# Replacements in a minibinder against an Enterococcus thioredoxin family protein

The target is a thioredoxin family protein from Enterococcus.

Target sequence: MVKLHQIEAIGHFIEAHEFAFIYVSQPDCSVCHSVLPKLKELLKSYPDIALGEVDGAEVPQVTAAYQVFSAPTLLLFINGKEYIREGRFVQFQKLTFDLDRLYTFGKENVEG

Starting binder sequence: SPEFSDEEIRRLVREAYRAARRFVRENGPSLGVSDDDDDVRDLLVNLMKIYMRRVLRRYDSARREERVERYIAEILN

Backbone model:
């Protein structure tokens, strides 16, 4: 997991990884404390997904740049484009289902 | 390192396209991708890149990213 301390680092992280997962938190966010451990556990099944953490108070530009208006906000980027967005009341079953479909694409067709 | 020939890469790109089209048909709306052509095209491109990176990694460590992107652009034209 990588901590991202400025807005430019977020953009670089997203572009540097085929799968970039961004977790945006805030100070005094009680829900954030329960969500991050669950997310880390989930991502153990997807080793090619890079996880970056952003503190929204430290990087306030994240709000306008990525349309982040609540904490936590969970974003998945693939080749620089956003495909998953979960906020505040994270539905982990839906998140897992969406991640699995996107991540496993192509593996079934290698044997052609 | 062994390399894929142009013919082999083009064949794999066609396979990637067919697989990506099927995925978009089955999953695009549920992933929040709008029905406009630009959003669908972006998803197709990203899925084809995923496919090609995984196929080339499994069978050949040498990658020709520029050729792959060119052939993806050709089939989507």
């Amino acid at each position: 997991m990588v901590k991202l301390h400025q807005i430019e680092a977020i953009g670089h992280f997203i572009e540097a990884h085929e799968f970039a997962f961004i977790y945006v938190s805030q100070p005094d966010c009680s829900v954030c404390h329960s969500v991050l451990p669950k997310l880390k556990e989930l991502l153990k099944s997807y080793p090619d997904i890079a996880l970056g953490e952003v503190d929204g108070a430290e990087v306030p530009q994240v709000t306008a740049a990525y349309q982040v208006f609540s904490a936590p906000t969970l974003l998945l980027f693939i080749n620089g484009k956003e495909y998953i967005r979960e906020g505040r009341f994270v539905q982990f079953q839906k998140l897992t289902f969406d991640l699995d479909r996107l991540y496993t694409f192509g593996k079934e067709n290698v044997e052609g | 390192s062994p390399e894929f020939s142009d013919e082999e890469i083009r064949r794999l790109v066609r396979e990637a396209y067919r697989a990506a089209r099927r995925f978009v048909r089955e999953n695009g709306p549920s992933l929040g991708v709008s029905d406009d052509d630009d959003d669908v095209r972006d998803l197709l491109v990203n899925l084809m890149k995923i496919y090609m990176r995984r196929v080339l990694r499994r069978y050949d460590s040498a990658r020709r990213e520029e050729r792959v992107e060119r052939y993806i652009a050709e089939i989507l034209n």

All structures and binding outcomes described here are computed predictions, not measurements.

## A16Y/R53L

What happens when the binder's Ala16, in helix 1, becomes tyrosine and its Arg53, in helix 2, becomes leucine?

Prediction: The modelled interaction gets much weaker, and the starting sequence remains the working design. Ala16 only grazes target Phe105, whereas Arg53 forms a salt bridge with target Glu18 and a hydrogen bond to target Asn79. Leucine can make neither, and tyrosine may crowd the interface, but no reliable complex emerges to show which matters.

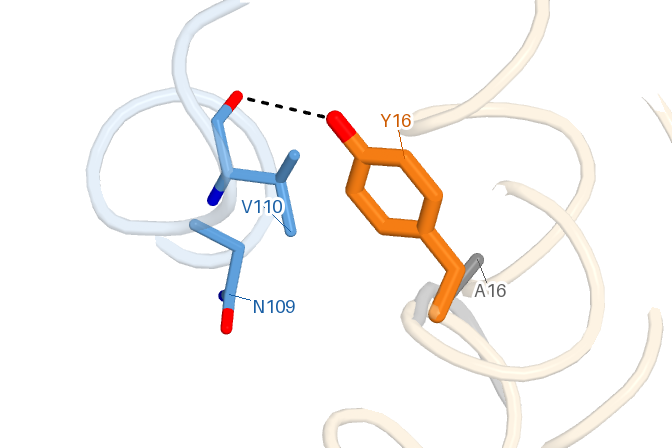
A16Y near target Asn109 and Val110, with the old side chain in gray, the new one in orange and target residues in blue. Here and below, any dashes link polar atoms that lie close in one sampled model; only those that persist from model to model count as bonds in the text.

## A20Y

How does tyrosine fare in place of Ala20 in the binder's first helix?

Prediction: Predicted binding is greatly reduced, so alanine stays. Ala20 lies at the edge of contact with target Phe105, and with tyrosine the binder cannot be placed with confidence. The gap is probably too narrow for a ring.

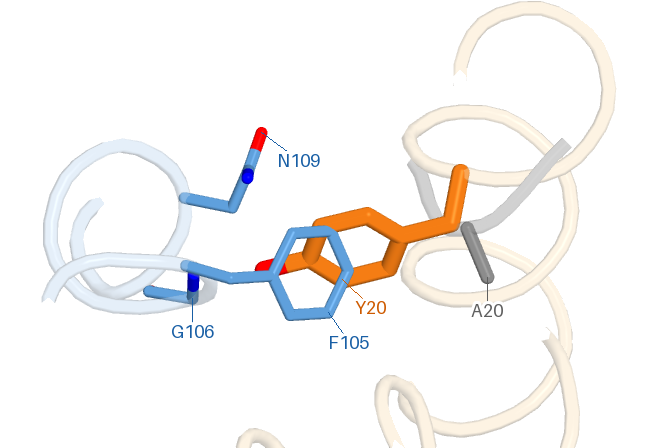
A20Y, laid onto the earlier design's pose, with target Phe105, Gly106 and Asn109.

## D42N

What follows from exchanging Asp42, in the binder's second helix, for asparagine?

Prediction: The replacement is computed to be unfavorable and is dropped. Asp42 rests against target Lys81, forms a salt bridge with it and has a backbone hydrogen bond to target Tyr83. The new design's position is uncertain, but asparagine keeps the size and removes the charge, suggesting that a negative partner for the lysine is useful.

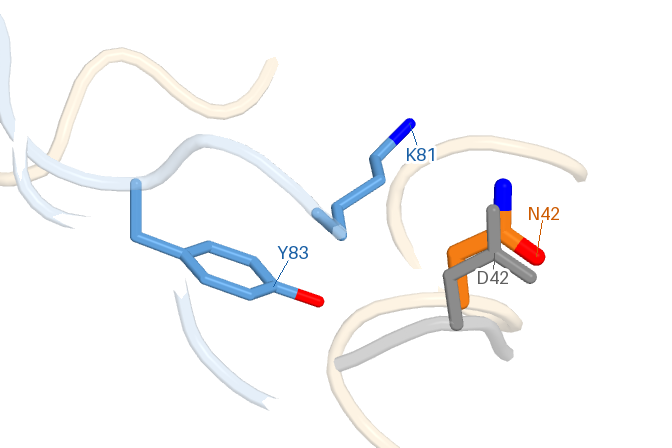
D42N with target Lys81 and Tyr83.

## L43F

What does phenylalanine do in place of the binder's Leu43, in helix 2?

Prediction: Predicted binding is essentially unchanged, and the working design keeps leucine. Leu43 lies against target Tyr83; phenylalanine preserves that contact and also reaches target Leu102. The site appears to accept a larger hydrophobic side chain without rewarding it.

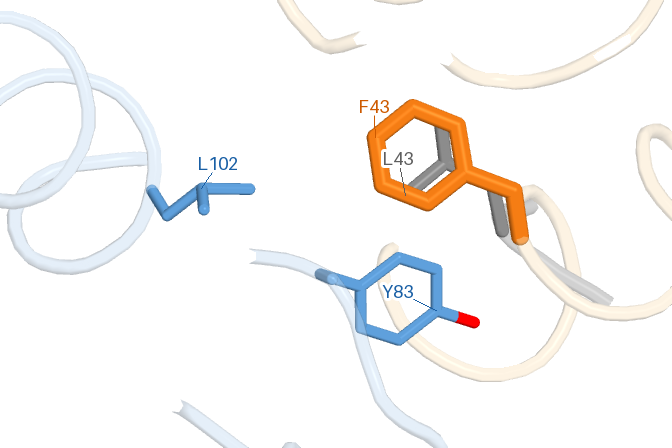
L43F with target Tyr83 and Leu102.

## A19R/V55R

How does the binder respond to arginines at Ala19 in helix 1 and Val55 in helix 2?

Prediction: This design is predicted to bind more tightly and becomes the working design. Arg19 keeps alanine's contact with target Phe105. Arg55 trades valine's packing against target Val110 for a hydrogen bond to the backbone of target Gly106, while binder Tyr51 loses touch with target Asn109. Arginine's long stem and polar tip may suit this target loop, though neither replacement can be credited alone.

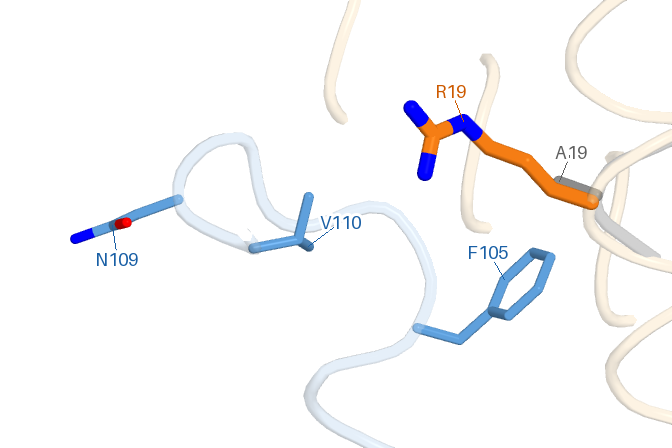
A19R with target Phe105, Asn109 and Val110.

## I50V

What is the effect of shortening the binder's Ile50, in helix 2, to valine?

Prediction: The modelled interaction gets stronger, and valine is carried forward. Ile50 sits against target Phe19, while Val50 meets both that ring and target Glu18. Binder Arg53 stops packing against the same glutamate. The smaller hydrophobic side chain may let the helix settle more comfortably here.

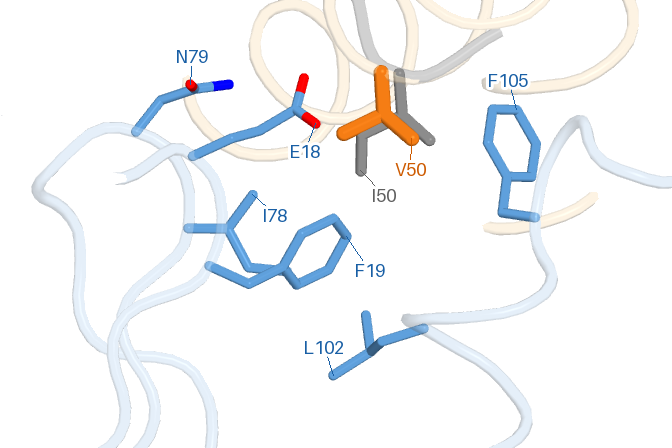
I50V among target Glu18, Phe19, Ile78, Asn79, Leu102 and Phe105.

## N27Q/R54S

What if the binder's Asn27, in helix 1, lengthens to glutamine while its Arg54, in helix 2, shrinks to serine?

Prediction: The pair is computed to be highly unfavorable and is discarded. Asn27 leans on target Arg101 and hydrogen-bonds to it. Arg54 bonds to the backbone of target Tyr103 and Phe105, and lies against target Lys107 despite their like charges. No dependable arrangement is found afterward. Serine is probably too short to reach that backbone, although glutamine may also contribute.

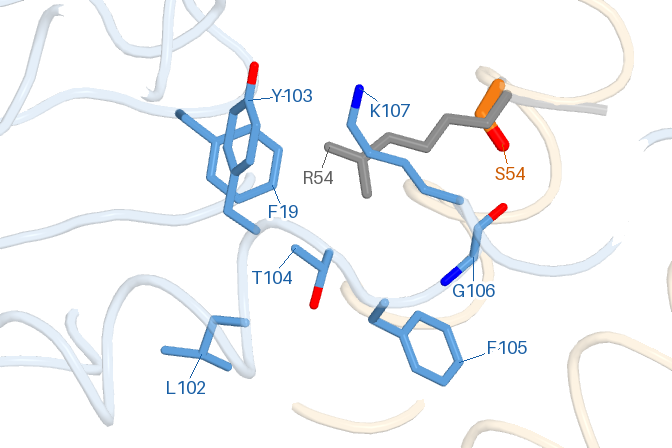
R54S, laid onto the earlier design's pose, with target Phe19 and Leu102 through Lys107.

## L31H/R57N

How do histidine at the binder's Leu31, in helix 1, and asparagine at its loop residue Arg57 affect binding?

Prediction: Predicted binding falls sharply, and neither is kept. Leu31 nestles against target Asp98, Arg101 and Leu102, while Arg57 has no lasting target contact. The resulting complex is uncertain. A polar ring in leucine's packing site is the likelier cause, but it is not tested alone.

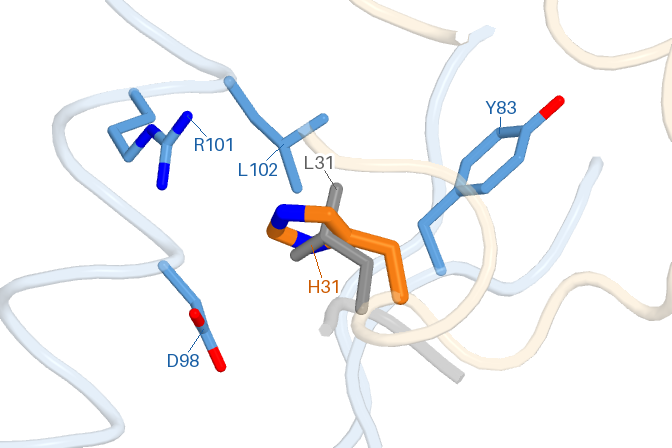
L31H with target Tyr83, Asp98, Arg101 and Leu102.

## S30G/N46H

What comes of glycine at the binder's Ser30, in helix 1, with histidine at its Asn46, in helix 2?

Prediction: The design is predicted to bind far more weakly and is set aside. Ser30's hydrogen bond to target Arg101 disappears, and glycine merely brushes target Lys94. His46 retains asparagine's bonds to target Tyr83 and the Ile78 backbone, adds one to the target's Asn79 backbone, and presses against target Ile78, Lys81 and Tyr83. However, binder Val50 loses target Glu18 and Phe19. Histidine's bulk may displace helix 2, or glycine may loosen helix 1.

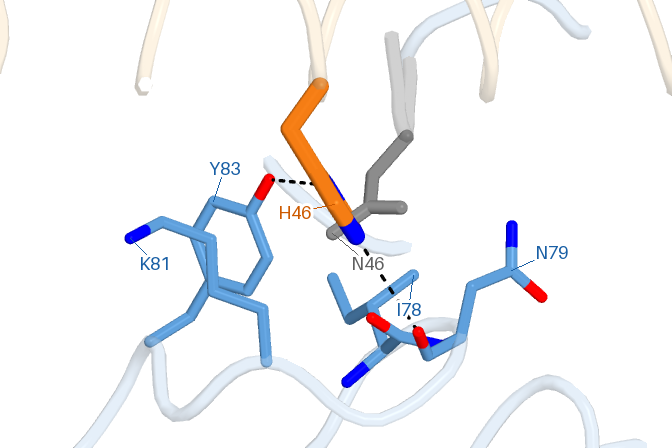
N46H with target Ile78, Asn79, Lys81 and Tyr83.

## F4Y/N46D

What happens with aspartate at the binder's Asn46 and tyrosine at its loop residue Phe4?

Prediction: Predicted binding is improved, and both join the working design. Position 4 has no persistent target contact before or after. Asp46 gives up asparagine's bond to the backbone of target Ile78, but packs against and hydrogen-bonds to both target Asn79 and Tyr83. This compact polar fit may explain the gain, though a contribution from Tyr4 cannot be excluded.

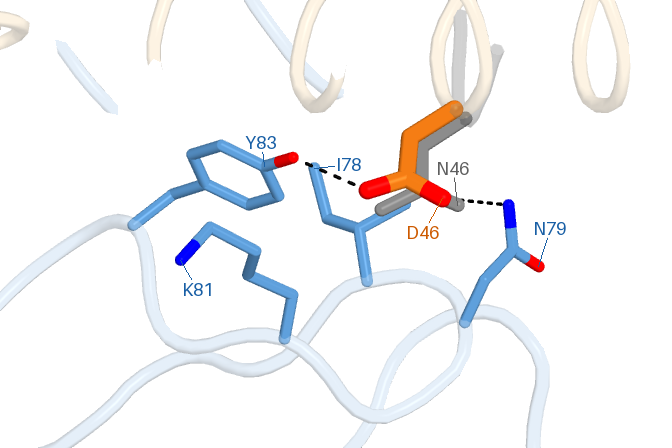
N46D with target Ile78, Asn79, Lys81 and Tyr83.

## L43R

How does arginine compare with leucine at binder position 43?

Prediction: The modelled interaction becomes far weaker, so leucine remains. Arginine still lies against target Tyr83, but leucine's backbone hydrogen bond to that residue gives way to a bond with the backbone of target Glu82. Binder Asp42 also loses its backbone bond to target Tyr83, and binder Asp46 loses its packing there and a hydrogen bond to target Asn79. The long, charged side chain seems to unsettle its neighbors.

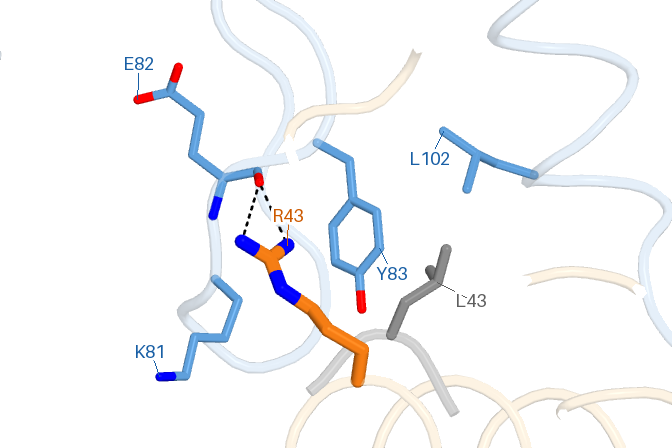
L43R with target Lys81, Glu82, Tyr83 and Leu102.

## D46A

What does trimming the binder's Asp46 to alanine do?

Prediction: Predicted binding is reduced, and aspartate is retained. Alanine preserves the backbone hydrogen bond to target Asn79 and still touches target Tyr83, but loses the side-chain hydrogen bonds to both and the packing on the asparagine. Since this replacement comes alone, it suggests that the carboxylate itself contributes.

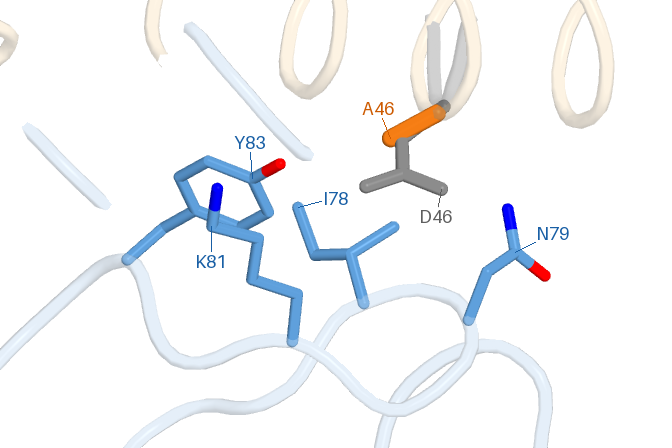
D46A with target Ile78, Asn79, Lys81 and Tyr83.

## R53K/R54M

What if the binder's neighboring Arg53 and Arg54 become lysine and methionine?

Prediction: These replacements are computed to be strongly unfavorable, and both arginines stay. Lys53 maintains the salt bridge with target Glu18 but drops the hydrogen bond to target Asn79. Met54 still touches target Lys107, now without like-charge repulsion, but loses contact with target Gly106 and the bonds to the target's Tyr103 and Phe105 backbone. Arginine's hydrogen-bond donors appear to matter at one or both positions.

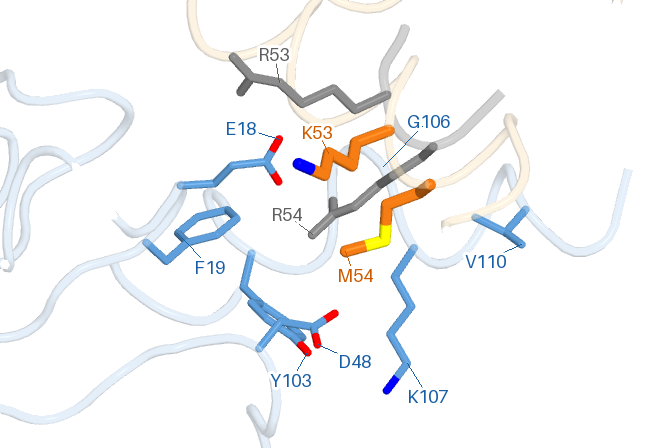
R53K/R54M with target residues including Glu18, Phe19, Tyr103, Gly106 and Lys107.

## L31I/Y51F

How does the binder fare with isoleucine at Leu31 and phenylalanine at Tyr51, in helix 2?

Prediction: It is predicted to bind much more weakly, leaving the working design as it is. Ile31 holds on to target Leu102 but loses target Asp98 and Arg101. Phe51 stays against target Phe105 but no longer meets target Gly106. Both replacements are chemically mild, yet each thins the packing, so leucine's shape, tyrosine's hydroxyl or both may be important.

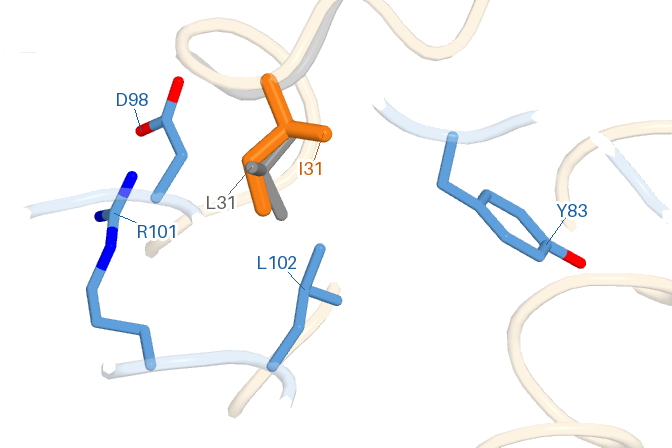
L31I with target Tyr83, Asp98, Arg101 and Leu102.

## L43K

What is the result of lysine in place of the binder's Leu43?

Prediction: Predicted binding drops steeply, and lysine is not adopted. Leucine offers packing and a backbone hydrogen bond to target Tyr83, whereas the lysine design has no trustworthy placement. Taken with arginine and phenylalanine, this suggests that the site accepts hydrophobic bulk but resists positive charge.

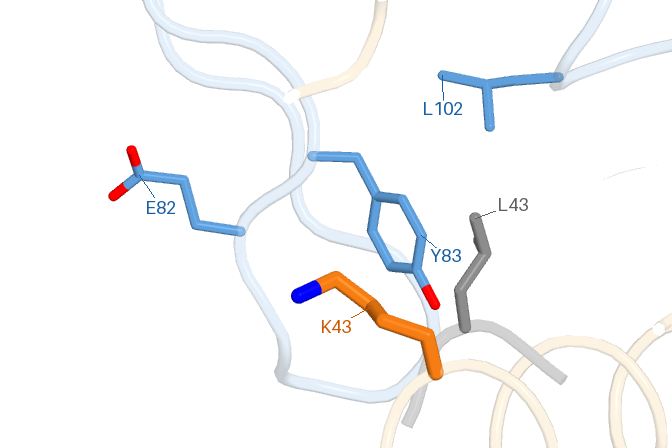
L43K with target Glu82, Tyr83 and Leu102.

## A20R/R55Q

What happens when the binder's Ala20 becomes arginine and its Arg55 becomes glutamine?

Prediction: The modelled interaction weakens greatly, and the pair is dropped. Arg20 goes beyond alanine's glancing contact, packing against target Phe105 and bonding to the backbone there and at target Glu108. Gln55 scarcely reaches target Asn109, where Arg55 rests in the working design. Binder Val50 and Tyr51 gain contacts with this target loop, but binder Phe23 loses target Leu102, and binder Arg54 loses its bond to target Tyr103. As with A20Y, bulk at position 20 may disturb the fit, though R55Q could share responsibility.

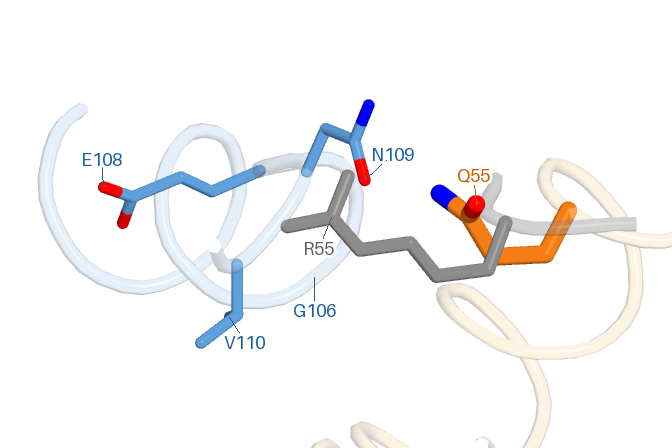
R55Q with target Gly106, Glu108, Asn109 and Val110.

## L43V/R53M

How do valine at the binder's Leu43 and methionine at its Arg53 act together?

Prediction: The combination is computed to be very unfavorable and is not kept. Its binding geometry is unresolved, so the explanation is tentative. Valine may fall short of target Tyr83, and methionine cannot reproduce arginine's salt bridge with target Glu18 or its hydrogen bond to target Asn79.

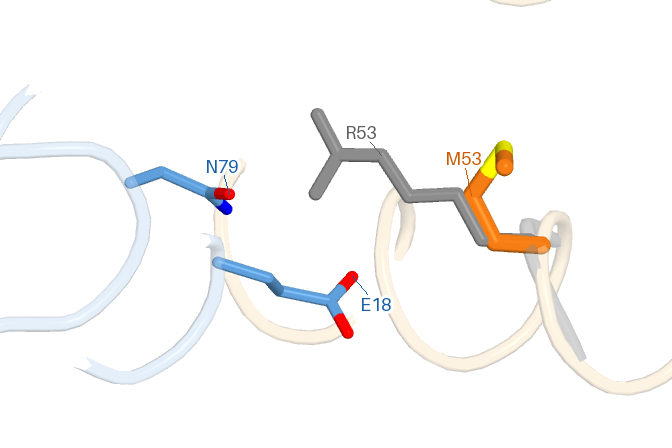
R53M, laid onto the earlier design's pose, with target Glu18 and Asn79.

## S30N/L47Y

What follows from asparagine at the binder's Ser30 and tyrosine at its Leu47, in helix 2?

Prediction: Predicted binding is much reduced, so the working design stands. Ser30 hydrogen-bonds to target Arg101, and Leu47 sits against target Phe105. Either larger side chain might crowd its site, but the new complex is too uncertain to tell.

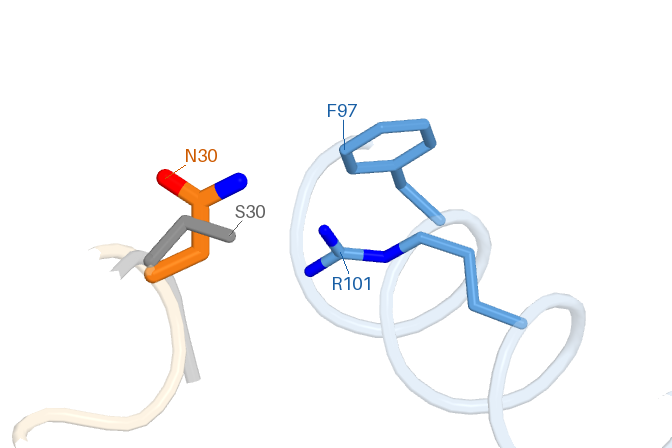
S30N, laid onto the earlier design's pose, with target Phe97 and Arg101.

## N27D/D39R

What if the binder's Asn27 becomes aspartate and its Asp39, in helix 2, becomes arginine?

Prediction: The design is predicted to bind more tightly, and both replacements are kept. Asp27 still lies against target Arg101, with a salt bridge in place of asparagine's hydrogen bond. Position 39 goes from no stable contact to skimming target Glu82. Binder Ser30 and Leu31 let go of target Arg101, and the serine bonds instead to target Asp98 and, through backbone, to target Lys94. The salt bridge with target Lys81 passes from binder Asp42 to binder Asp46. The new charge pair at position 27 is a plausible cause, but it is not isolated.

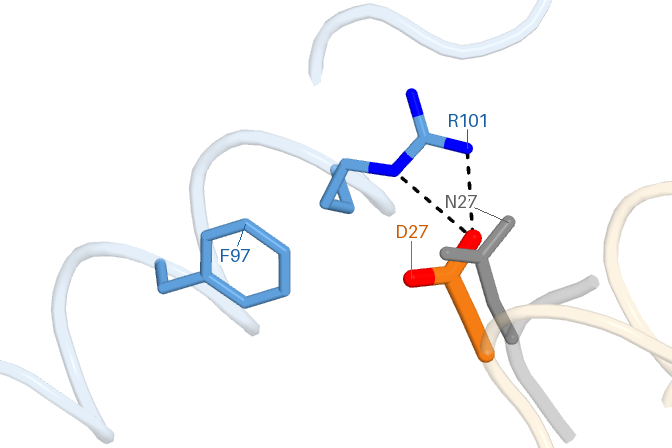
N27D with target Phe97 and Arg101.

## The design carrying F4Y/A19R/N27D/D39R/N46D/I50V/V55R

This is the best design overall. It is predicted to bind far more tightly than the starting binder, and its interface is modelled with confidence.

Final sequence: SPEYSDEEIRRLVREAYRRARRFVREDGPSLGVSDDDDRVRDLLVDLMKVYMRRRLRRYDSARREERVERYIAEILN

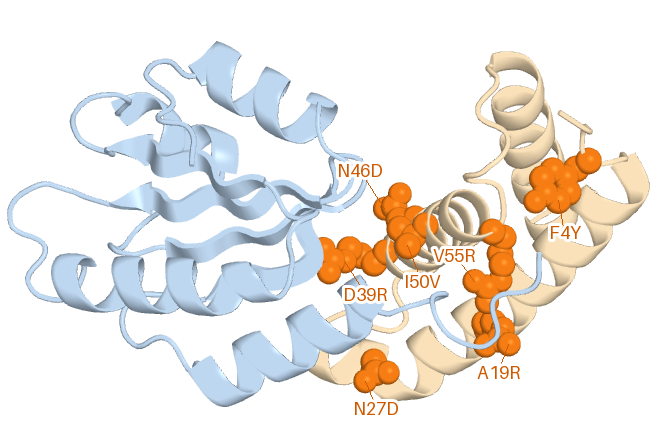
The whole final complex, with the target in pale blue, the binder in pale orange and side chains that differ from the start as orange spheres.

## What this target wants from a binder

The predictions favor a closely fitted hydrophobic center. Binder Phe23, Leu47 and Tyr51 gather around target Phe105, joined by binder Arg19, which also pairs with target Glu108. They favor leucine at binder position 31 against target Asp98 and Leu102, leucine or phenylalanine at 43 against target Tyr83, and valine at 50 against target Glu18 and Phe19.

Around that center, they favor complementary charges and hydrogen bonds. Binder Asp27 faces target Arg101, and binder Asp42 and Asp46 engage the target's Asn79, Lys81 and Tyr83 patch. Binder Arg53 reaches target Glu18 and Asn79, while binder Arg54 holds the backbone of target Tyr103 and Phe105.

The clearest things to avoid are positive charge at binder position 43, a bulky ring at 20, and the loss of aspartate at 42 or 46. Every design replacing binder Ser30, Leu31, Arg53 or Arg54 is also predicted to bind much more weakly, though each carries a second replacement. Added contacts are no guarantee of a predicted gain, especially when they displace those already in place.